Antibody Fv mutations at a mixed polar and hydrophobic lipoprotein surface

The site on this lipoprotein poses a problem of mixed chemistry. Its strands offer aliphatic and aromatic side chains along with backbone hydrogen-bonding groups, a helix presents glutamines and a histidine, and its loops carry several acidic residues. A binder has to cover the hydrophobic surface without leaving nearby polar groups unpaired.

Target sequence: MIIGFVLLVSACGTDFCDAMPVSDDIYLNQESCQLVLDAIHERRPEAILLCGEVWREESDDKESTD

Starting Fv: VH: QVQLVQSGAEVKKPGSSVKVSCKASGGSSNLNSVSWVRQAPGQGLEWMGWIISNYGKTNYAQKFQGRVIITADESSNTAYMELNSLKSEDTAVYYCAKPVWREYGSISDLQNIGLAIWGQGTMVTVSS VL: DIVLTQTPLSLPVSLGDQASISCRSSQSLVNSKGNNDLHWYLQKPGQSPKLLIYKASNRASGVPDRFSGSGSGTDFTLKISRVEAEDLGVYFCSQDIQFLIYTFGAGTKLELK

The predicted pose of the binder on its target:
Amino acid sequence: MIIGFVLLVSACGTDFCDAMPVSDDIYLNQESCQLVLDAIHERRPEAILLCGEVWREESDDKESTD
Amino acid sequence: QVQLVQSGAEVKKPGSSVKVSCKASGGSSNLNSVSWVRQAPGQGLEWMGWIISNYGKTNYAQKFQGRVIITADESSNTAYMELNSLKSEDTAVYYCAKPVWREYGSISDLQNIGLAIWGQGTMVTVSS
Amino acid sequence: DIVLTQTPLSLPVSLGDQASISCRSSQSLVNSKGNNDLHWYLQKPGQSPKLLIYKASNRASGVPDRFSGSGSGTDFTLKISRVEAEDLGVYFCSQDIQFLIYTFGAGTKLELK
Repeated sequence: MIIGFVLLVSACGTDFCDAMPVSDDIYLNQESCQLVLDAIHERRPEAILLCGEVWREESDDKESTD
Repeated sequence: QVQLVQSGAEVKKPGSSVKVSCKASGGSSNLNSVSWVRQAPGQGLEWMGWIISNYGKTNYAQKFQGRVIITADESSNTAYMELNSLKSEDTAVYYCAKPVWREYGSISDLQNIGLAIWGQGTMVTVSS
Repeated sequence: DIVLTQTPLSLPVSLGDQASISCRSSQSLVNSKGNNDLHWYLQKPGQSPKLLIYKASNRASGVPDRFSGSGSGTDFTLKISRVEAEDLGVYFCSQDIQFLIYTFGAGTKLELK
């Protein structure tokens, strides 16, 4: 299950190497992550920023794959 | 949870263009990042490019550079892949797919776990 | 470009057999955190690919434990301890050592003899 969002930035700019979290925060919803993303984008429009969906296996039925 | 629903099959003539849509629905998730992958009949998977929907950042595989345009409409949570100057070898099923991240015990150990969410695919046939 | 070479391309089996599929990368897939950016997908006939194994050895949600992945660097293996009918289809390895840039192996078709 997707449990939240992490704000990621490309470590190599346009070279698209591994991405790094901007901070230790996991945002509960897209809107909260987007607000921070937009603020950084305003200062650095060239940055590659992404609100990435964070996955965790929930404790619901393991025999159900979805 | 997020589902990706793609537009229907298309039949095109060589030299024309096709535009396939991919709508994210279900749960509270948005597009964020979408990759496009195609599969010619009886053949393997071929990555075409991605978009990060917020500000239209894109990256295209070299093979498709100049022919592919990936866009997104944030208000409808829909991504689009347009392929121009179609040839018969572009006959394929076109998929949209999304990456997902997972933490390994701490937030500092966040890792991409690959393309975990796939659309149903869109068959594009290019024939004269 | 990073090339993934899968062997075999076709793997005929009887139900209950053990199956083994190899994926070899032209470059190391070890990322800066020491994990291998190699994933396995299963595509059943008429369906989209589904994530089976991520980061070389981790089963995706709902994947039975008869599937196991192993390997590091350039050489990777997917094993199925007892093949069941639902396991038939095409297996692809995939890599993304560069952020969100993917390549795929040519696929291995697991089919009945």

All structures and outcomes here are computed predictions, not measurements. Numbering is sequential along each chain rather than by an antibody convention. Binder residues are marked VH or VL, and unmarked residues belong to the target. Each step is compared with the incumbent, the best design up to that point.

Step 1. Mutating VH asparagine 32 to serine and VH arginine 102 to histidine is predicted to destabilize the complex. In CDR-H1, serine keeps the hydrogen bond to the Cys51 backbone but loses asparagine's bond to Gln30. In CDR-H3, histidine lies against Trp55 and Arg56 and gives up the salt bridge to Glu57. Either polar loss could be responsible, and the starting design remains the incumbent.

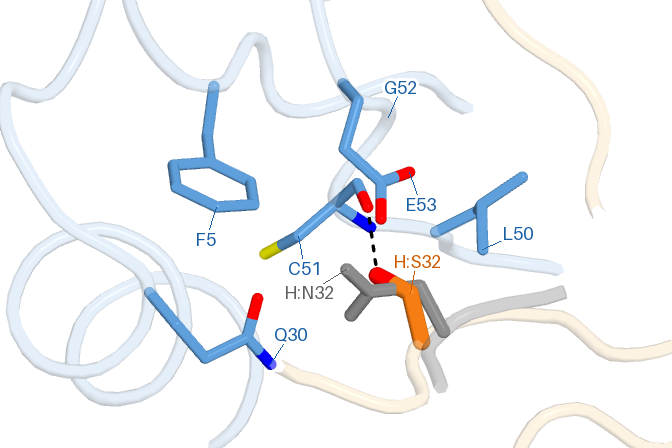
VH asparagine 32 to serine near Gln30 and Cys51, with the old side chain gray, the new one orange and target residues blue. The close-ups each come from a single predicted structure, whose polar contacts are dashed; the text follows the consensus of the predictions, so the two can differ.

Step 2. VH isoleucine 52 to leucine, with VH tyrosine 55 to histidine, leaves predicted binding about the same. Both are in CDR-H2, where leucine preserves the contact with Leu50. Histidine stays against His41, exchanging Leu37 and a hydrogen bond to Asp38 for contact with Leu49 and a bond to its backbone. One polar aromatic ring seems able to replace another, but neither mutation is kept.

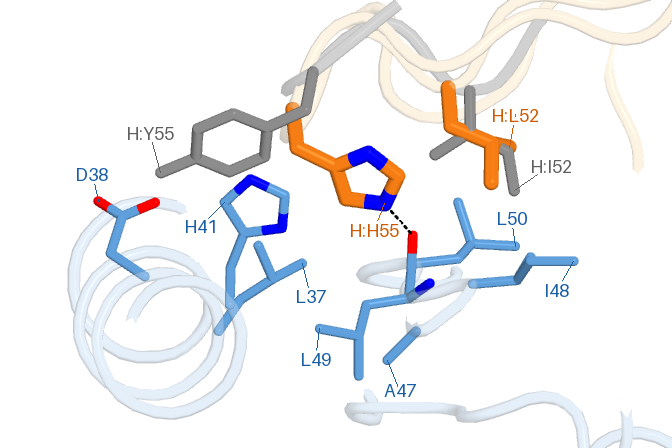
VH tyrosine 55 to histidine and VH isoleucine 52 to leucine, near Asp38, His41, Leu49 and Leu50.

Step 3. For VH isoleucine 107 to valine, the predicted effect is neutral. The shorter CDR-H3 side chain still meets Asp24 and Ile26 and now also touches Pro21, suggesting that the extra carbon of isoleucine matters little here. The incumbent is unchanged.

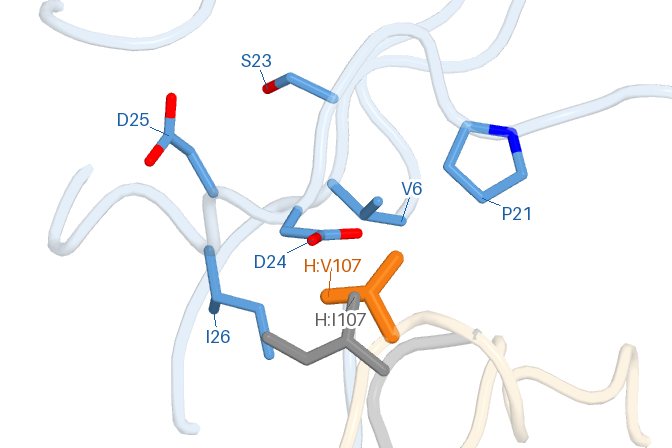
VH isoleucine 107 to valine, near Pro21, Asp24 and Ile26.

Step 4. With VH serine 33 to arginine, the Fv is less likely to bind, by the model. Serine in this CDR-H1 position rests against Leu50, whereas the mutant cannot be placed reliably on the target. A long, charged side chain probably suits this close hydrophobic contact poorly, and it is dropped.

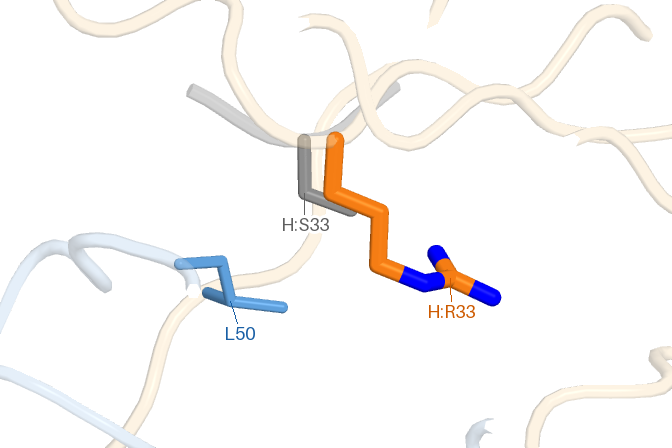
VH serine 33 to arginine, beside Leu50.

Step 5. VH serine 33 to threonine and VL phenylalanine 99 to tyrosine together are predicted to stabilize the complex. Threonine keeps the Leu50 contact while adding a methyl group. In CDR-L3, tyrosine retains Phe16, Cys17 and Ala19 and extends to Asp18. VH Ile52 and VL Leu100 now meet Phe16, and VH Lys57 meets Ile48. Fuller coverage of this hydrophobic patch may explain the gain, though neither mutation is isolated. Both enter the incumbent.

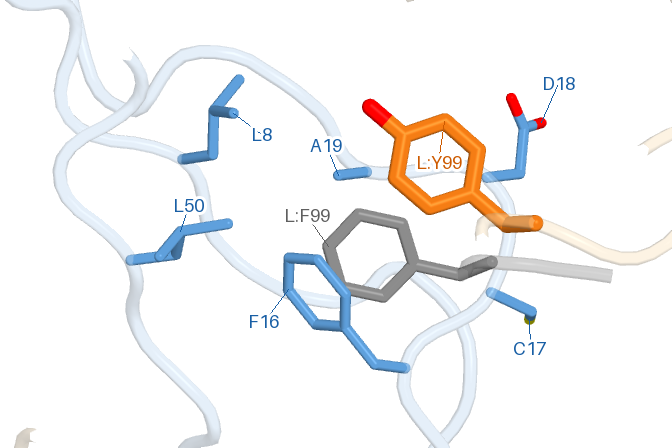
VL phenylalanine 99 to tyrosine, alongside Phe16, Cys17, Asp18 and Ala19.

Step 6. The predicted effect of VH leucine 31 to aspartate with VH isoleucine 52 to phenylalanine is strongly negative. Leucine only grazes Glu53, while aspartate hydrogen-bonds to Gln30, and phenylalanine spreads from Phe16 onto Ile48, Leu49 and Leu50. However, VH Asn30 loses Gln30, and VH Asn32 loses its bonds to Gln30 and Glu53. The new contacts appear to come at the expense of the CDR-H1 network, and the pair is rejected.

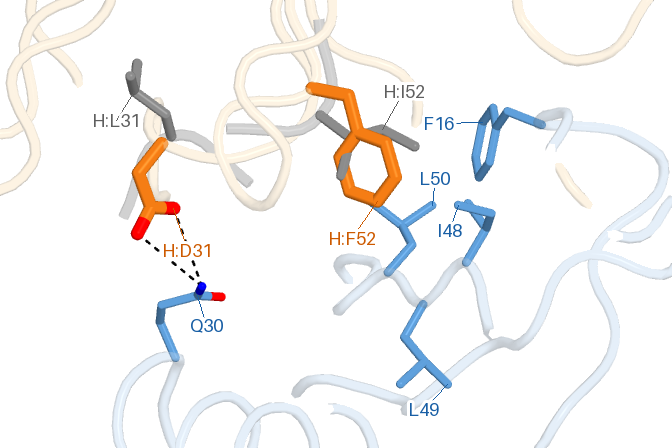
VH isoleucine 52 to phenylalanine and VH leucine 31 to aspartate, with Phe16, Gln30, Ile48 and Leu50.

Step 7. VH isoleucine 52 to valine plus VH glutamate 103 to valine makes the Fv less likely to bind, by the model. VH Val52 touches Leu50 instead of Phe16. In CDR-H3, VH Val103 meets Val54, where glutamate only brushed Ile26. Hydrogen bonds from VH Asn32 to Glu53 and from VH Lys57 to the Thr14 backbone disappear, which may outweigh the new hydrophobic contacts. The incumbent stands.

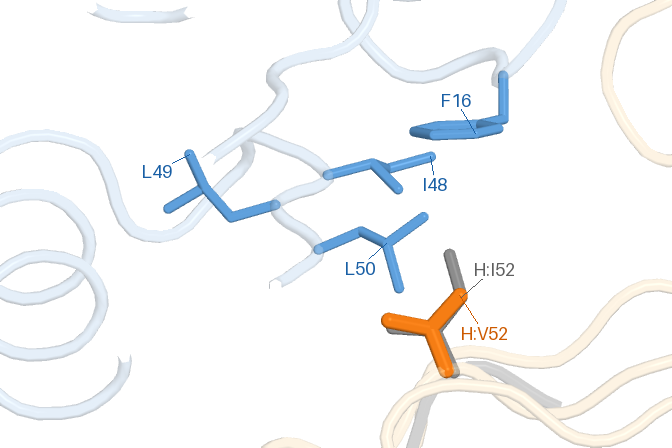
VH isoleucine 52 to valine, near Phe16 and Leu50.

Step 8. Changing VH lysine 98 to arginine and VH arginine 102 to asparagine has a negative predicted effect. VH Arg98 preserves the CDR-H3 salt bridge to Glu53, although VH Asn32 no longer bonds to that glutamate. The short, neutral VH Asn102 loses the Glu57 salt bridge and makes only faint contact with Trp55 and Glu57. Poorer pairing with these acids is a plausible cause, and neither mutation is retained.

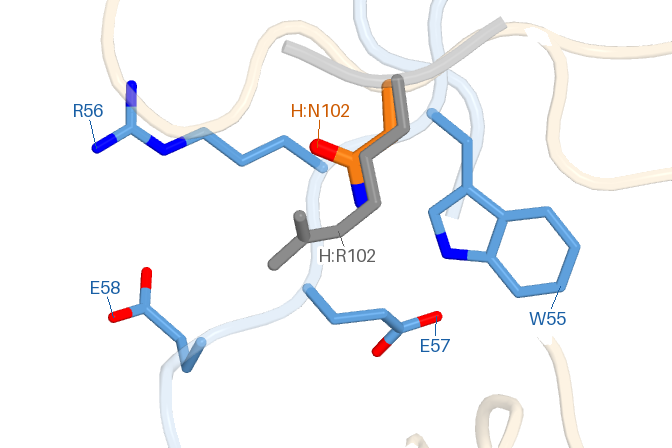
VH arginine 102 to asparagine, near Trp55, Arg56 and Glu57.

Step 9. VH tyrosine 55 to leucine with VH valine 100 to isoleucine is predicted to destabilize the complex severely. In the incumbent, the tyrosine lies against Leu37 and His41 and hydrogen-bonds to Asp38, while the CDR-H3 valine touches Trp55. The mutant has no dependable binding geometry to inspect. Leucine lacks the ring and polar group shared by tyrosine and histidine, but crowding by isoleucine is also possible. Both are discarded.

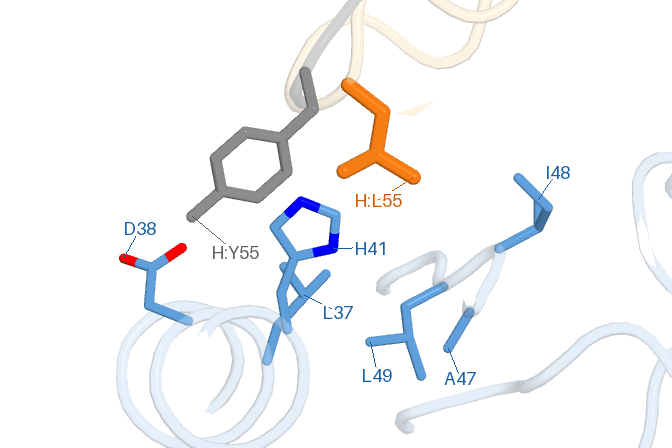
VH tyrosine 55 to leucine, near Leu37, Asp38 and His41.

Step 10. For VH serine 28 to aspartate with VH isoleucine 107 to valine, the predicted effect is positive. In CDR-H1, serine hardly reaches Gln30, whereas aspartate hydrogen-bonds to its backbone and contacts Phe5 and Asn29. Valine keeps Pro21 and Asp24 and trades Val6 for Ile26, and VL Ser61 gains a backbone hydrogen bond to Glu57. Valine alone was neutral in step 3, which points to the aspartate, although the background has since changed. Both are carried forward.

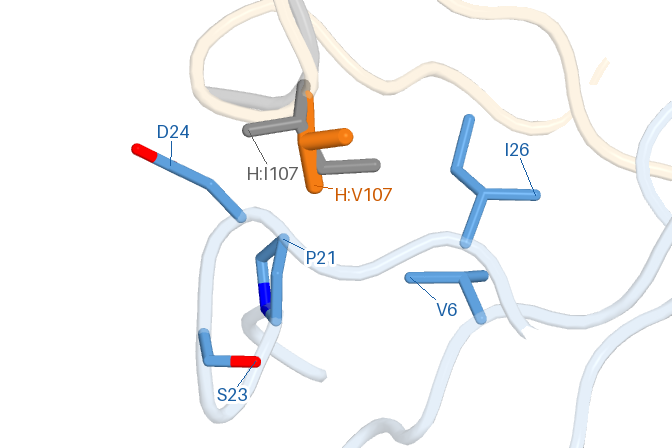
VH isoleucine 107 to valine, among Val6, Pro21, Asp24 and Ile26.

Step 11. After VH leucine 31 to tyrosine and VH asparagine 54 to serine, the Fv is much less likely to bind, by the model. Tyrosine swaps leucine's marginal contact with Glu53 for one with Gln30, and in CDR-H2 serine loosens asparagine's contact with Leu37. VH Asn32 loses its Glu53 bond, and framework VH Gln1 leaves Met1 and the Ile2 backbone. New contacts with Phe5 and Leu50 apparently do not compensate, so the incumbent is kept.

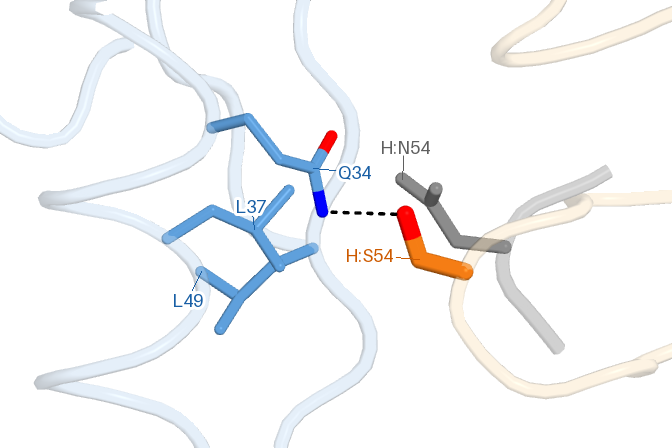
VH asparagine 54 to serine, near Gln34 and Leu37.

Step 12. VH asparagine 32 to tyrosine with VH tyrosine 55 to leucine has a strongly negative predicted effect. The asparagine bonds to Gln30, Glu53 and the Cys51 backbone, and the original tyrosine rests against His41. No reliable complex emerges for the mutant. A bulky ring probably cannot reproduce the amide's network, but VH Leu55 also featured in step 9, so the cause remains uncertain. Neither is adopted.

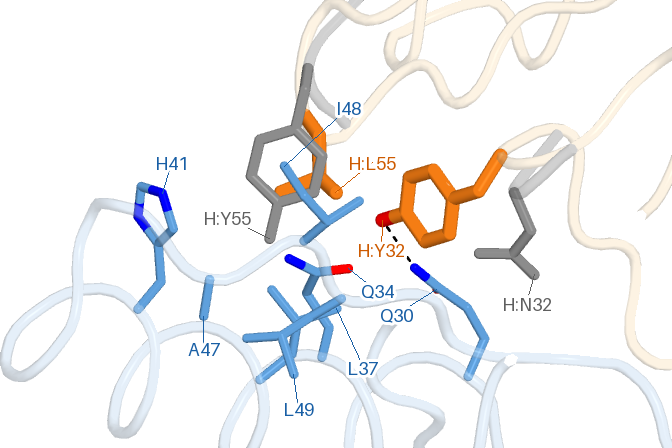
VH asparagine 32 to tyrosine and VH tyrosine 55 to leucine, with Gln30, Leu37 and His41.

Step 13. VH leucine 110 to arginine is predicted to destabilize the complex. This CDR-H3 leucine sits against Val6 and Pro21. Arginine keeps Val6, reaches Ile26 and bonds to the Asp24 backbone, but leaves Pro21. Despite some gains elsewhere, VH Val107 loses Ile26, and both VH Arg102 and VL Ser61 lose Glu57. The longer, charged side chain seems to rearrange the loop unfavorably, and leucine stays.

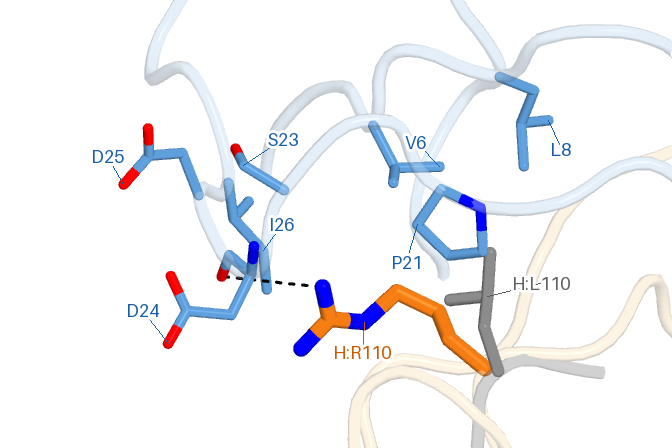
VH leucine 110 to arginine, near Val6, Pro21, Asp24 and Ile26.

Step 14. With VH alanine 116 to valine, the Fv is more likely to bind, by the model. Alanine, near the end of CDR-H3, has no consistent target contact, and valine only skims Trp55. VH Val100 and VH Ile117 gain contact with Ile2, while VH Arg102 loses Glu57. The benefit may therefore be indirect, with valine settling its neighbors against the target. This design becomes the incumbent.

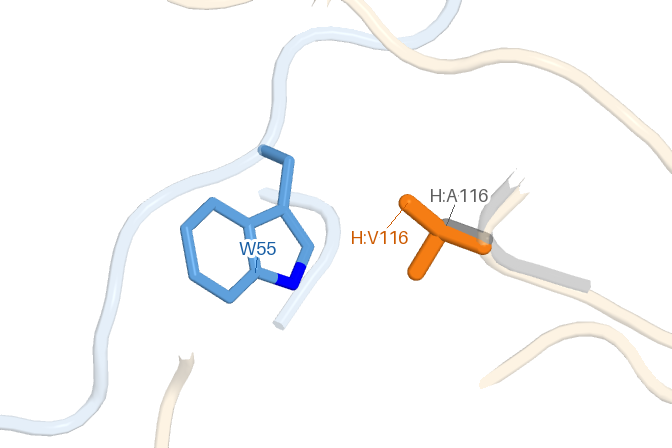
VH alanine 116 to valine, beside Trp55.

Step 15. VH lysine 57 to asparagine with VH arginine 102 to leucine is predicted to destabilize the complex greatly. In CDR-H2, asparagine keeps Ile48 but loses lysine's contact with Asp15 and its bond to the Thr14 backbone. Leucine touches Arg56 and Glu57 as well as Trp55, which arginine already met. CDR-H2 gains contacts with Gln34 and Leu37, but VH Tyr55 loses Ile48 and its Leu49 backbone bond, and VH Gln1 loses its Ile2 bond. These lost backbone bonds may explain the decline, and the pair is rejected.

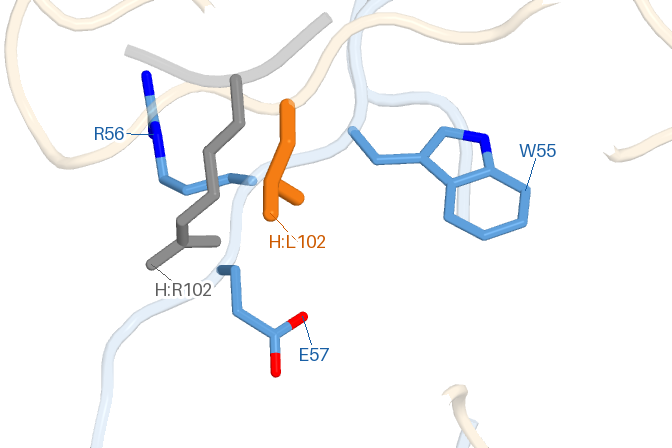
VH arginine 102 to leucine, near Trp55, Arg56 and Glu57.

The best design is the incumbent from step 14, carrying VH Asp28, Thr33, Val107 and Val116 and VL Tyr99. By the model, it is far more likely to bind than the starting Fv, and its interface is predicted with confidence.

Final Fv: VH: QVQLVQSGAEVKKPGSSVKVSCKASGGDSNLNTVSWVRQAPGQGLEWMGWIISNYGKTNYAQKFQGRVIITADESSNTAYMELNSLKSEDTAVYYCAKPVWREYGSVSDLQNIGLVIWGQGTMVTVSS VL: DIVLTQTPLSLPVSLGDQASISCRSSQSLVNSKGNNDLHWYLQKPGQSPKLLIYKASNRASGVPDRFSGSGSGTDFTLKISRVEAEDLGVYFCSQDIQYLIYTFGAGTKLELK

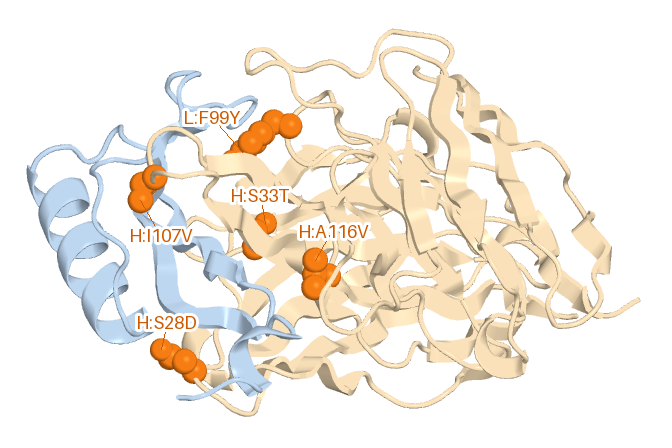
The final complex, with the target pale blue, the binder pale orange and side chains that differ from the start as orange spheres.

The predictions favor a hydrophobic core bordered by specific polar contacts. VH Trp101, never mutated, covers Leu8, Leu50 and Gly52 and pairs its backbone with Glu53 and Trp55. Around it, the favored side chains are a small one at VH 33 against Leu50, aliphatic ones at VH 100, 107, 110 and 116, and VH Ile52 and an aromatic VL 99 against Phe16. On the polar side, they favor VH Asp28 at the Gln30 backbone, VH Asn32 linking Gln30, Cys51 and Glu53, and a hydrogen-bonding ring at VH 55. VH Lys57 reaches the Thr14 backbone, and salt bridges join VH Lys98 to Glu53 and VH Glu103 to Arg56.

The clearest changes to avoid are arginines at VH 33 and VH 110, each unfavorable alone. Paired mutations also argue, less directly, against leucine at VH 55, against replacing VH Leu31, Asn32, Lys57 or Arg102, and against new contacts that cost existing hydrogen bonds.